User: The target is the outer-membrane lipoprotein carrier protein from Alcaligenaceae.

Target sequence: MAHAQAQGTPAGELRVTEVVAGSGQVAQTQRQQGSDARALLQRFTSTVKTATGQFSQESRDPQGQSLSAMQTGRFSFERPGKFRWAVDQPFEQLILADGQQLYQYDPDLLQVSIRPMSQALGASPAALLFGSTSLEENFTLESQPARDGLVWLRATPRQTDAGFSHVDIGFGESLPEVLELLDAFGQKTRIRLSNIQVNPALSVEEFHFSAPDGVDVVRM

Starting minibinder: GTIEEIEELLKELEKNKKNFDKAYFILKEMKEIIKDLKKESNDKEKIKVLEEIKEELMKIYHDLNPEGGLADYFEVDMHIENAKSLVEKYKKL

Predicted complex (target, then binder):
Amino acid sequence: MAHAQAQGTPAGELRVTEVVAGSGQVAQTQRQQGSDARALLQRFTSTVKTATGQFSQESRDPQGQSLSAMQTGRFSFERPGKFRWAVDQPFEQLILADGQQLYQYDPDLLQVSIRPMSQALGASPAALLFGSTSLEENFTLESQPARDGLVWLRATPRQTDAGFSHVDIGFGESLPEVLELLDAFGQKTRIRLSNIQVNPALSVEEFHFSAPDGVDVVRM
Amino acid sequence: GTIEEIEELLKELEKNKKNFDKAYFILKEMKEIIKDLKKESNDKEKIKVLEEIKEELMKIYHDLNPEGGLADYFEVDMHIENAKSLVEKYKKL
Repeated sequence: MAHAQAQGTPAGELRVTEVVAGSGQVAQTQRQQGSDARALLQRFTSTVKTATGQFSQESRDPQGQSLSAMQTGRFSFERPGKFRWAVDQPFEQLILADGQQLYQYDPDLLQVSIRPMSQALGASPAALLFGSTSLEENFTLESQPARDGLVWLRATPRQTDAGFSHVDIGFGESLPEVLELLDAFGQKTRIRLSNIQVNPALSVEEFHFSAPDGVDVVRM
Repeated sequence: GTIEEIEELLKELEKNKKNFDKAYFILKEMKEIIKDLKKESNDKEKIKVLEEIKEELMKIYHDLNPEGGLADYFEVDMHIENAKSLVEKYKKL
């Protein structure tokens, strides 16, 4: 339960009071690890305005049992607040944000749910990473130990009623490659991103949704 | 299909809610049965209850994977119980 003040407490990022020569290497190493992870996020959010790629997603209960077959699909986004998260397997599903509304459409069940983006924090992994809300504004950010060849950053929601405990973001050289979400009930989701193209031109239609005839609509 | 089949599928859904792939097919089957029952009926009250059951099923689908996220089984259980109550209401019409 690590809830920082709303004004952002940078103390976890730096140890600027260490000036003793014998401890300088330790302080520099700690600052560099924190700066690397936060710097990677800051660079990603400031320089990547659009992207496309592929994903895989797996979810498990607290005992480690799989909740579904692995999902695979494609994503795209355009900052701020527009994304497409298209599950191709095992069941087709489109999660689309047009900057105002969030749609969850299943073409085989012939249904779509709609709700405002403002209520979508934690609603999907894509919304956490590609949504309109700055992670720094709504999350406390803490560097984590490097592992699996990635540089890790933990984002913990400032609001205690967000429905999840944290999301860990594993960065490769410059881009996020893995997301690991832990919800408030101990369920875990791991997402791997691949084949990322940075800043492609995207059609305005990429982030438009119109329900086909015969689709049941539920407003959440 | 019949309302008794929906009743049995709701029990199966409750048993299998943590297996999303199986739950998905159970929900799909129930929606098809509701569609068929609505086509066969000219009773306005029965049609209204069938629509209410369908709405609960759509909420179950959402709560099993809210916008691709993790399931909220408390909400899923609530909507399953709501659907069971509506099935009993249908049977009395």

Advisor: All structures and effects here come from computation, not experiment.

User: Which binds more tightly, the T2S/F20K variant or the starting design?

Advisor: The starting design is predicted to. Binder Lys20 keeps the backbone hydrogen bond with target Leu67 but loses the ring's packing against target Ser68 and Phe91, a plausible cost. Binder position 2 makes no lasting contact either way.

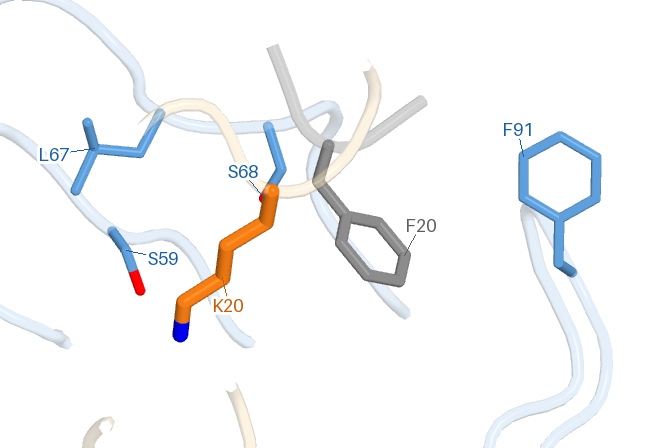
F20K beside target Leu67, Ser68 and Phe91, with the old side chain gray, the new one orange and target residues blue. In every panel, a dashed line is a polar contact in that particular model; a bond that most other predictions lack is treated as absent in the text.

User: I'm worried E67F with A71S might wreck binding. Should I be?

Advisor: Binding is predicted to worsen. Binder Phe67 reaches target Val87, Gln93 and Ile95 but gives up a salt bridge to target Arg115. Both mutated positions also lose backbone hydrogen bonds, and these losses may outweigh the new packing.

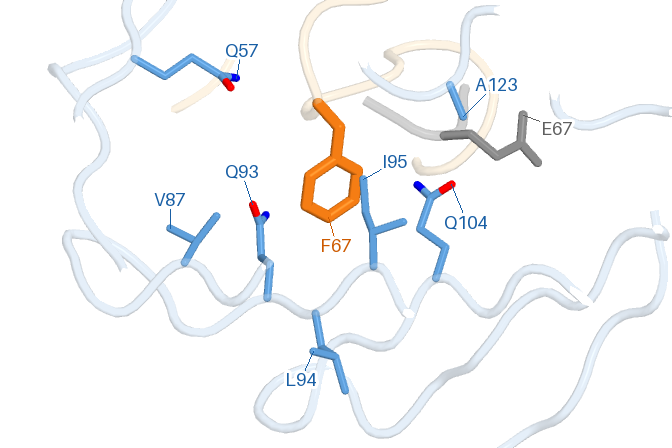
E67F near target Val87, Gln93 and Ile95.

User: I'm deciding whether to order D21E/G69V. Does it bind better or worse?

Advisor: Worse; predicted binding drops. Binder Val69 gains contact with target Trp85 and Ala126, but the pose shifts, and binder Glu21 and Asn65 lose hydrogen bonds to target Ala69 and Gln104, respectively.

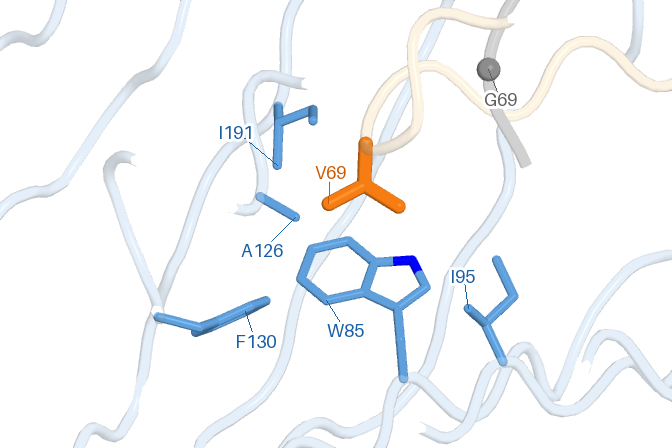
G69V near target Trp85 and Ala126.

User: Is D21L with P66I bad news for binding?

Advisor: Yes, the prediction is bad news. Binder Leu21 retains target Phe91, but its nonpolar side chain cannot hydrogen-bond to the backbone of target Ala69. Binder Ile66 only grazes the surface, and the pose moves.

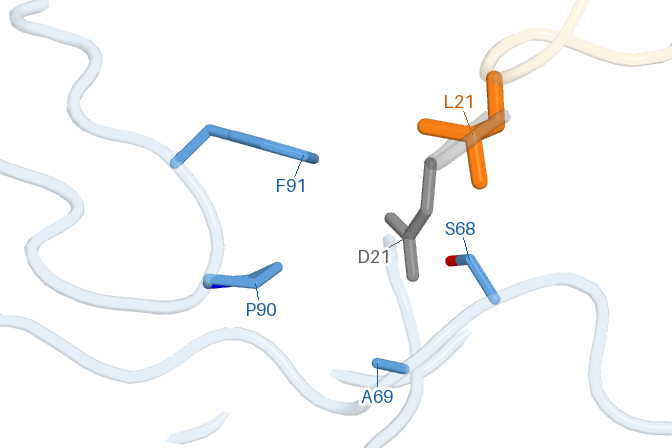
D21L beside target Ser68, Ala69 and Phe91.

User: If Y24S and A71I were the only differences, would binding remain the same?

Advisor: No, it is expected to fall sharply. Binder Tyr24 lies against target Phe91, Asp106 and Leu109 and hydrogen-bonds to that aspartate; serine seems too short to substitute. Binder position 71 also loses its backbone bond to target Gln187.

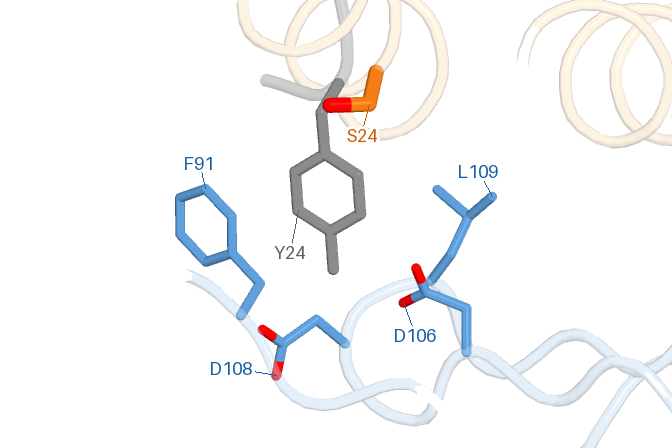
Y24S among target Phe91, Asp106 and Leu109.

User: Is K28N/F74H predicted to be the better binder?

Advisor: No, it is predicted to be far worse. In the starting design, binder Lys28 rests on target Leu109, while binder Phe74 has no stable contact. The variant cannot be placed reliably, so its contacts offer no explanation.

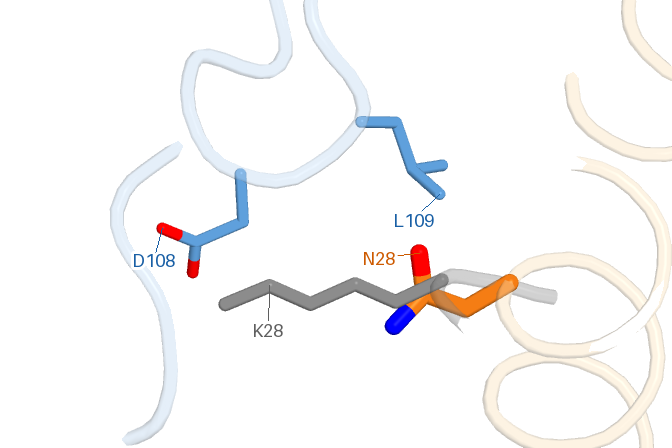
K28N near target Asp108 and Leu109.

User: Which binds more tightly, F20R/M58A or the current lead?

Advisor: The current lead, still the starting design, by a wide predicted margin. No dependable pose emerges. Removing binder Phe20's ring and trimming binder Met58, which touches target Gln111, Asp216 and Val218, may weaken two patches at once.

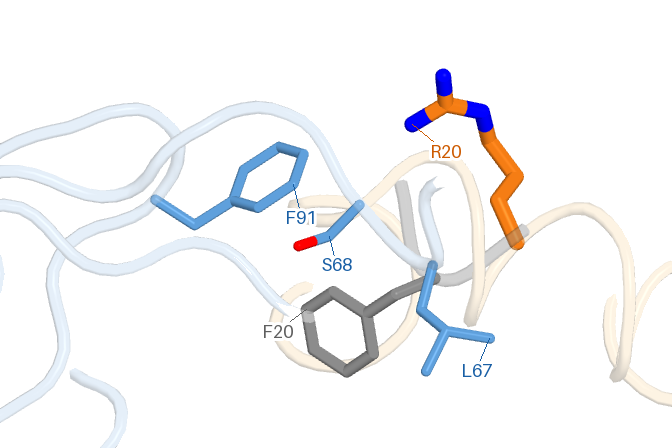
F20R overlaid on the earlier pose, beside target Leu67, Ser68 and Phe91.

User: Should I worry about E67L with G68F?

Advisor: No, this step is expected to enhance binding, and the variant becomes the current lead. The pose shifts, with binder Leu67 against target Phe83, Trp85 and Ile95, and binder Phe68 against target Trp85, Pro125, Ala126 and Ile191. Burying this hydrophobic surface probably more than repays the lost salt bridge and backbone bonds, though neither mutation is tested alone.

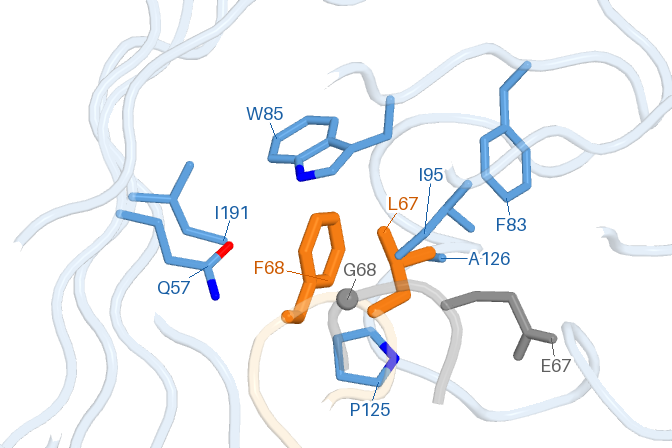
E67L and G68F among target Phe83, Trp85, Ile95 and Ile191.

User: I'm thinking of ordering the K59R/N65E variant. How does its binding compare with the current lead's?

Advisor: It is predicted to be about the same, so neither mutation is kept. Binder Arg59 adds a hydrogen bond to the backbone of target Arg219, while binder Glu65 loses bonds to target Gln93 and Gln104. Gains and losses may cancel.

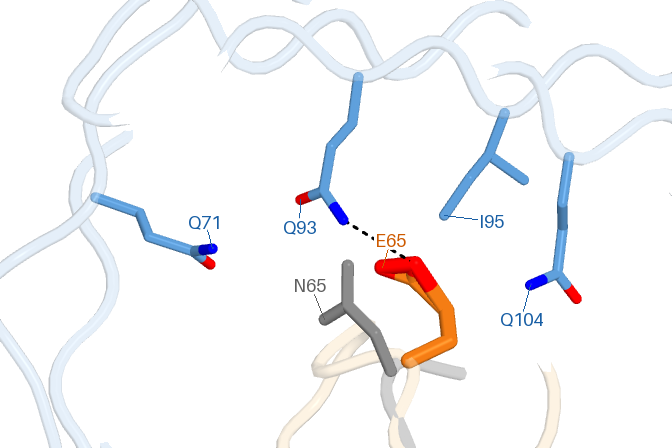
N65E near target Gln93, Ile95 and Gln104.

User: Is F20N with A71V bad news?

Advisor: Neither good nor bad in the predictions, and the lead stands. Here binder Phe20 offers only a backbone hydrogen bond with target Leu67, which asparagine preserves. Binder position 71 merely brushes target Phe185 either way.

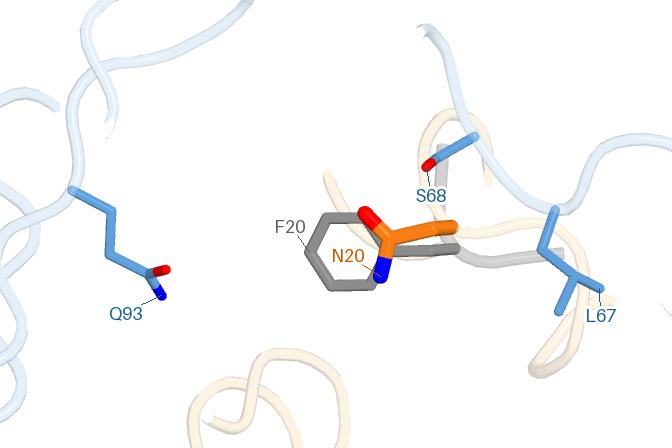
F20N beside target Leu67 and Ser68.

User: With only Y24M and F25W changed, would binding remain the same?

Advisor: No, modelled binding decreases greatly. Binder Tyr24 and Phe25 both lean on target Phe91, and the tyrosine also meets target Asp106 and Leu109. Neither replacement holds a steady contact, suggesting that hydrophobic bulk alone is insufficient here.

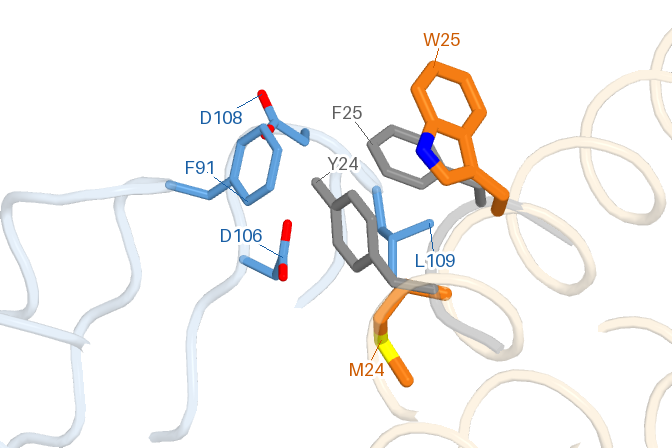
Y24M and F25W near target Phe91, Asp106 and Leu109.

User: Is Y24F/L70E predicted to be the better binder?

Advisor: No, it is predicted to be much worse. Binder Leu70 sits against target Pro125, Phe164 and Leu181; in the shifted pose, glutamate lands beside target Asp183, where like charges probably repel. Binder Phe24, lacking the hydroxyl, also loses contact with target Asp106.

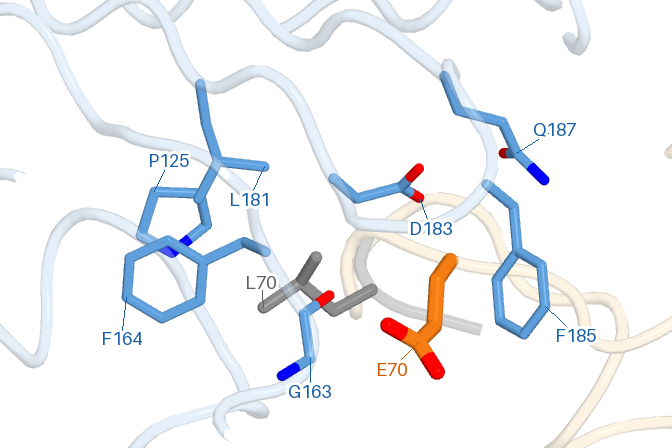
L70E among target Pro125, Phe164, Leu181 and Asp183.

User: Which binds more tightly, K54R/D63V or the current lead?

Advisor: The current lead is predicted to. Binder Arg54 keeps the salt bridge with target Asp216, and binder position 63 still only skims target Met220, so the contacts don't explain the drop.

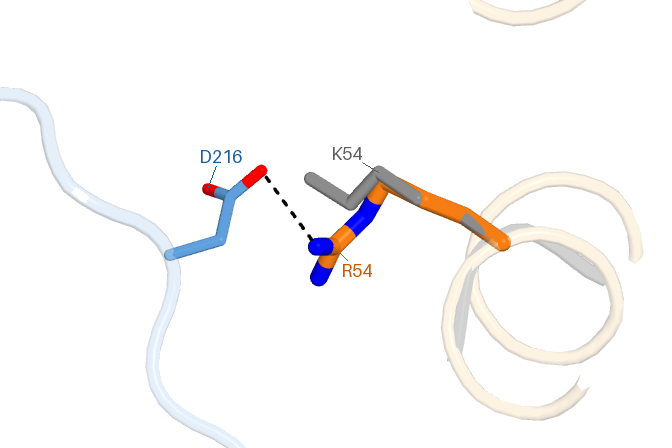
K54R beside target Asp216.

User: I'm worried K28E with Y73L might wreck binding. Should I be?

Advisor: Yes, predicted binding is far weaker, with no trustworthy pose. In the lead, binder Lys28 touches target Leu109 and binder Tyr73 touches target Phe185. Disturbing either contact could matter, but the cause is uncertain.

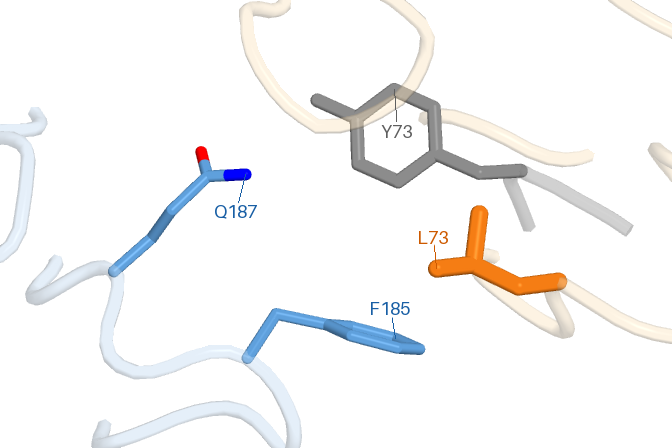
Y73L near target Phe185 and Gln187.

User: I'm considering ordering H62E/Y73M. Is it better or worse than the current lead?

Advisor: Much worse, as computed. Binder Glu62 keeps hydrogen bonds to target Gln104 and Ser113 and adds target Gln111, but binder Met73 loses hold of target Phe185. The missing aromatic contact may be responsible, though the new charge could contribute.

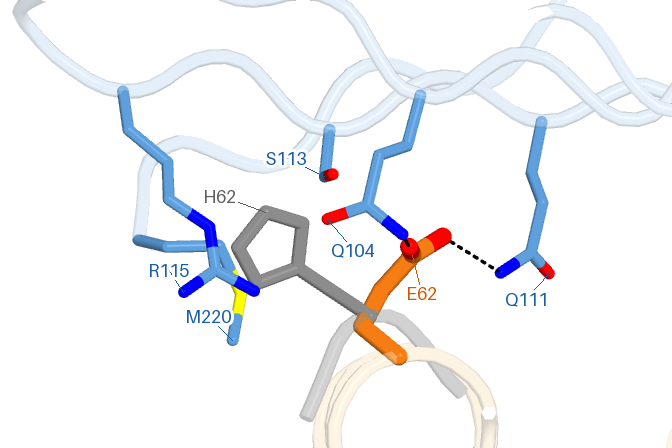
H62E among target Gln104, Gln111, Ser113 and Met220.

User: Is F20I with F25Y bad news for binding?

Advisor: Yes, very bad in the predictions. Binder Tyr25 still meets target Phe91, but binder Ile20 loses the backbone bond with target Leu67. The pose also moves, drawing the binder's own Leu67 off target Phe83 and Ile95.

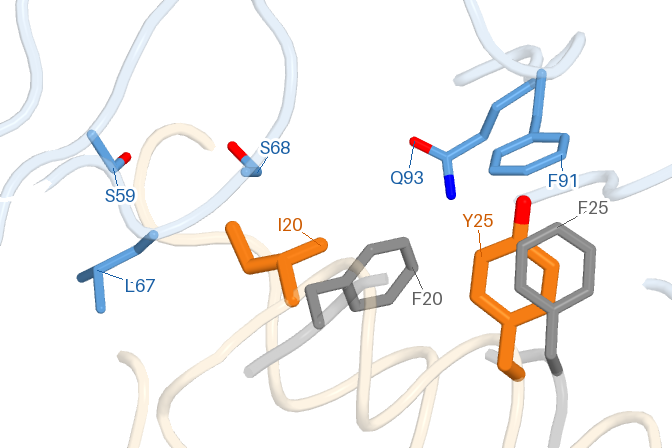
F20I and F25Y near target Leu67, Ser68 and Phe91.

User: If L70E and Y73K were the only differences, would binding stay the same?

Advisor: No, it is expected to drop steeply. Binder Lys73 still reaches target Phe185, but binder Glu70 leaves the leucine's hydrophobic site for target Ala123 and Ser124. Binder Leu67 and Phe68 lose some packing as the pose shifts. That site again seems unsuited to a carboxylate.

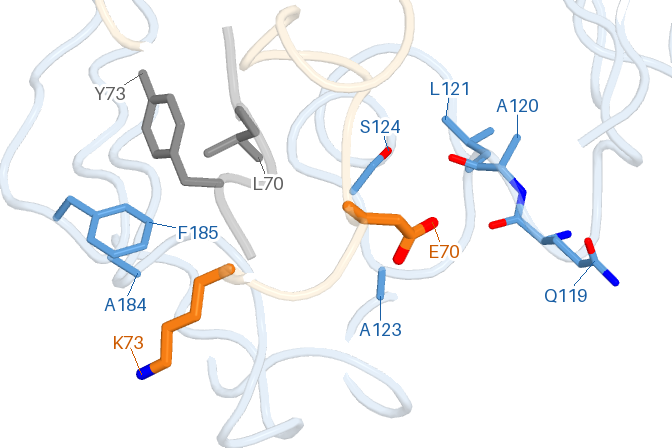
L70E and Y73K near target Ala123, Ser124 and Phe185.

User: Is D63F/N65F predicted to be the better binder?

Advisor: Yes, predicted better, and both mutations are kept. Binder Phe63 packs against target Met220, which aspartate hardly reaches, while binder Phe65 hydrogen-bonds to target Gln93 and Gln104 through its backbone. The ring-to-methionine contact plausibly helps, but this step doesn't separate the two mutations.

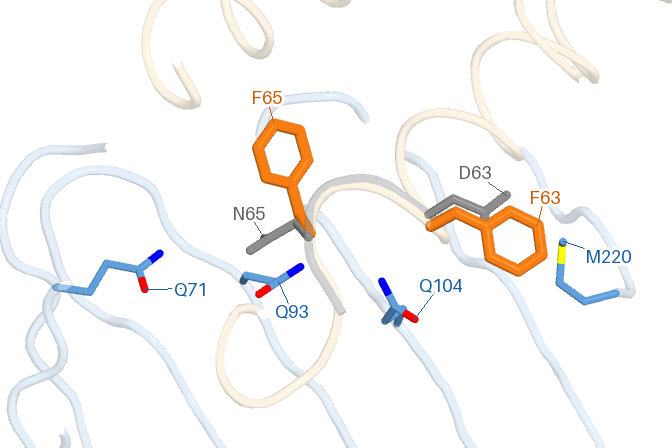
D63F and N65F near target Gln93, Gln104 and Met220.

User: Which design comes out best, and what does this target want?

Advisor: The best carries E67L, G68F, D63F and N65F. It has a confidently modelled interface and is predicted to bind far better than the start.

Its sequence: GTIEEIEELLKELEKNKKNFDKAYFILKEMKEIIKDLKKESNDKEKIKVLEEIKEELMKIYHFLFPLFGLADYFEVDMHIENAKSLVEKYKKL

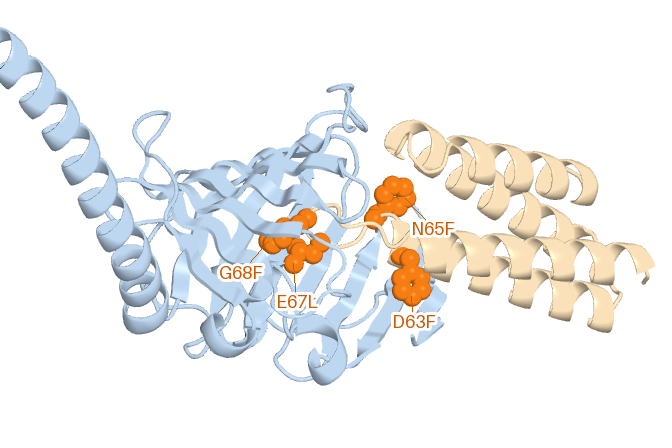
The final complex, with the target pale blue, the binder pale orange and the mutated side chains as orange spheres.

The predictions favor large hydrophobic side chains in the binder's loop: Leu67, Phe68 and Leu70 cover the target surface lined by Phe83, Trp85, Ile95, Pro125, Phe164, Leu181 and Ile191. Around it they favor aromatics, with binder Tyr24 and Phe25 on target Phe91, binder Tyr73 on target Phe185, and binder Phe63, introduced together with Phe65, on target Met220.

The favored design also keeps binder Lys28 against target Leu109 and binder Met58 against target Val218. Its polar links include binder Tyr24 and Tyr61 to target Asp106, binder His62 to target Gln104, and binder Lys31 and Lys54 to target Asp216.

Because the mutations come in pairs, blame for any one is an inference. Still, the predictions disfavor glutamate at binder position 70, replacing binder Tyr24, Lys28 or Tyr73, and losing the hydrogen bonds that binder positions 20 and 21 make to the target's backbone.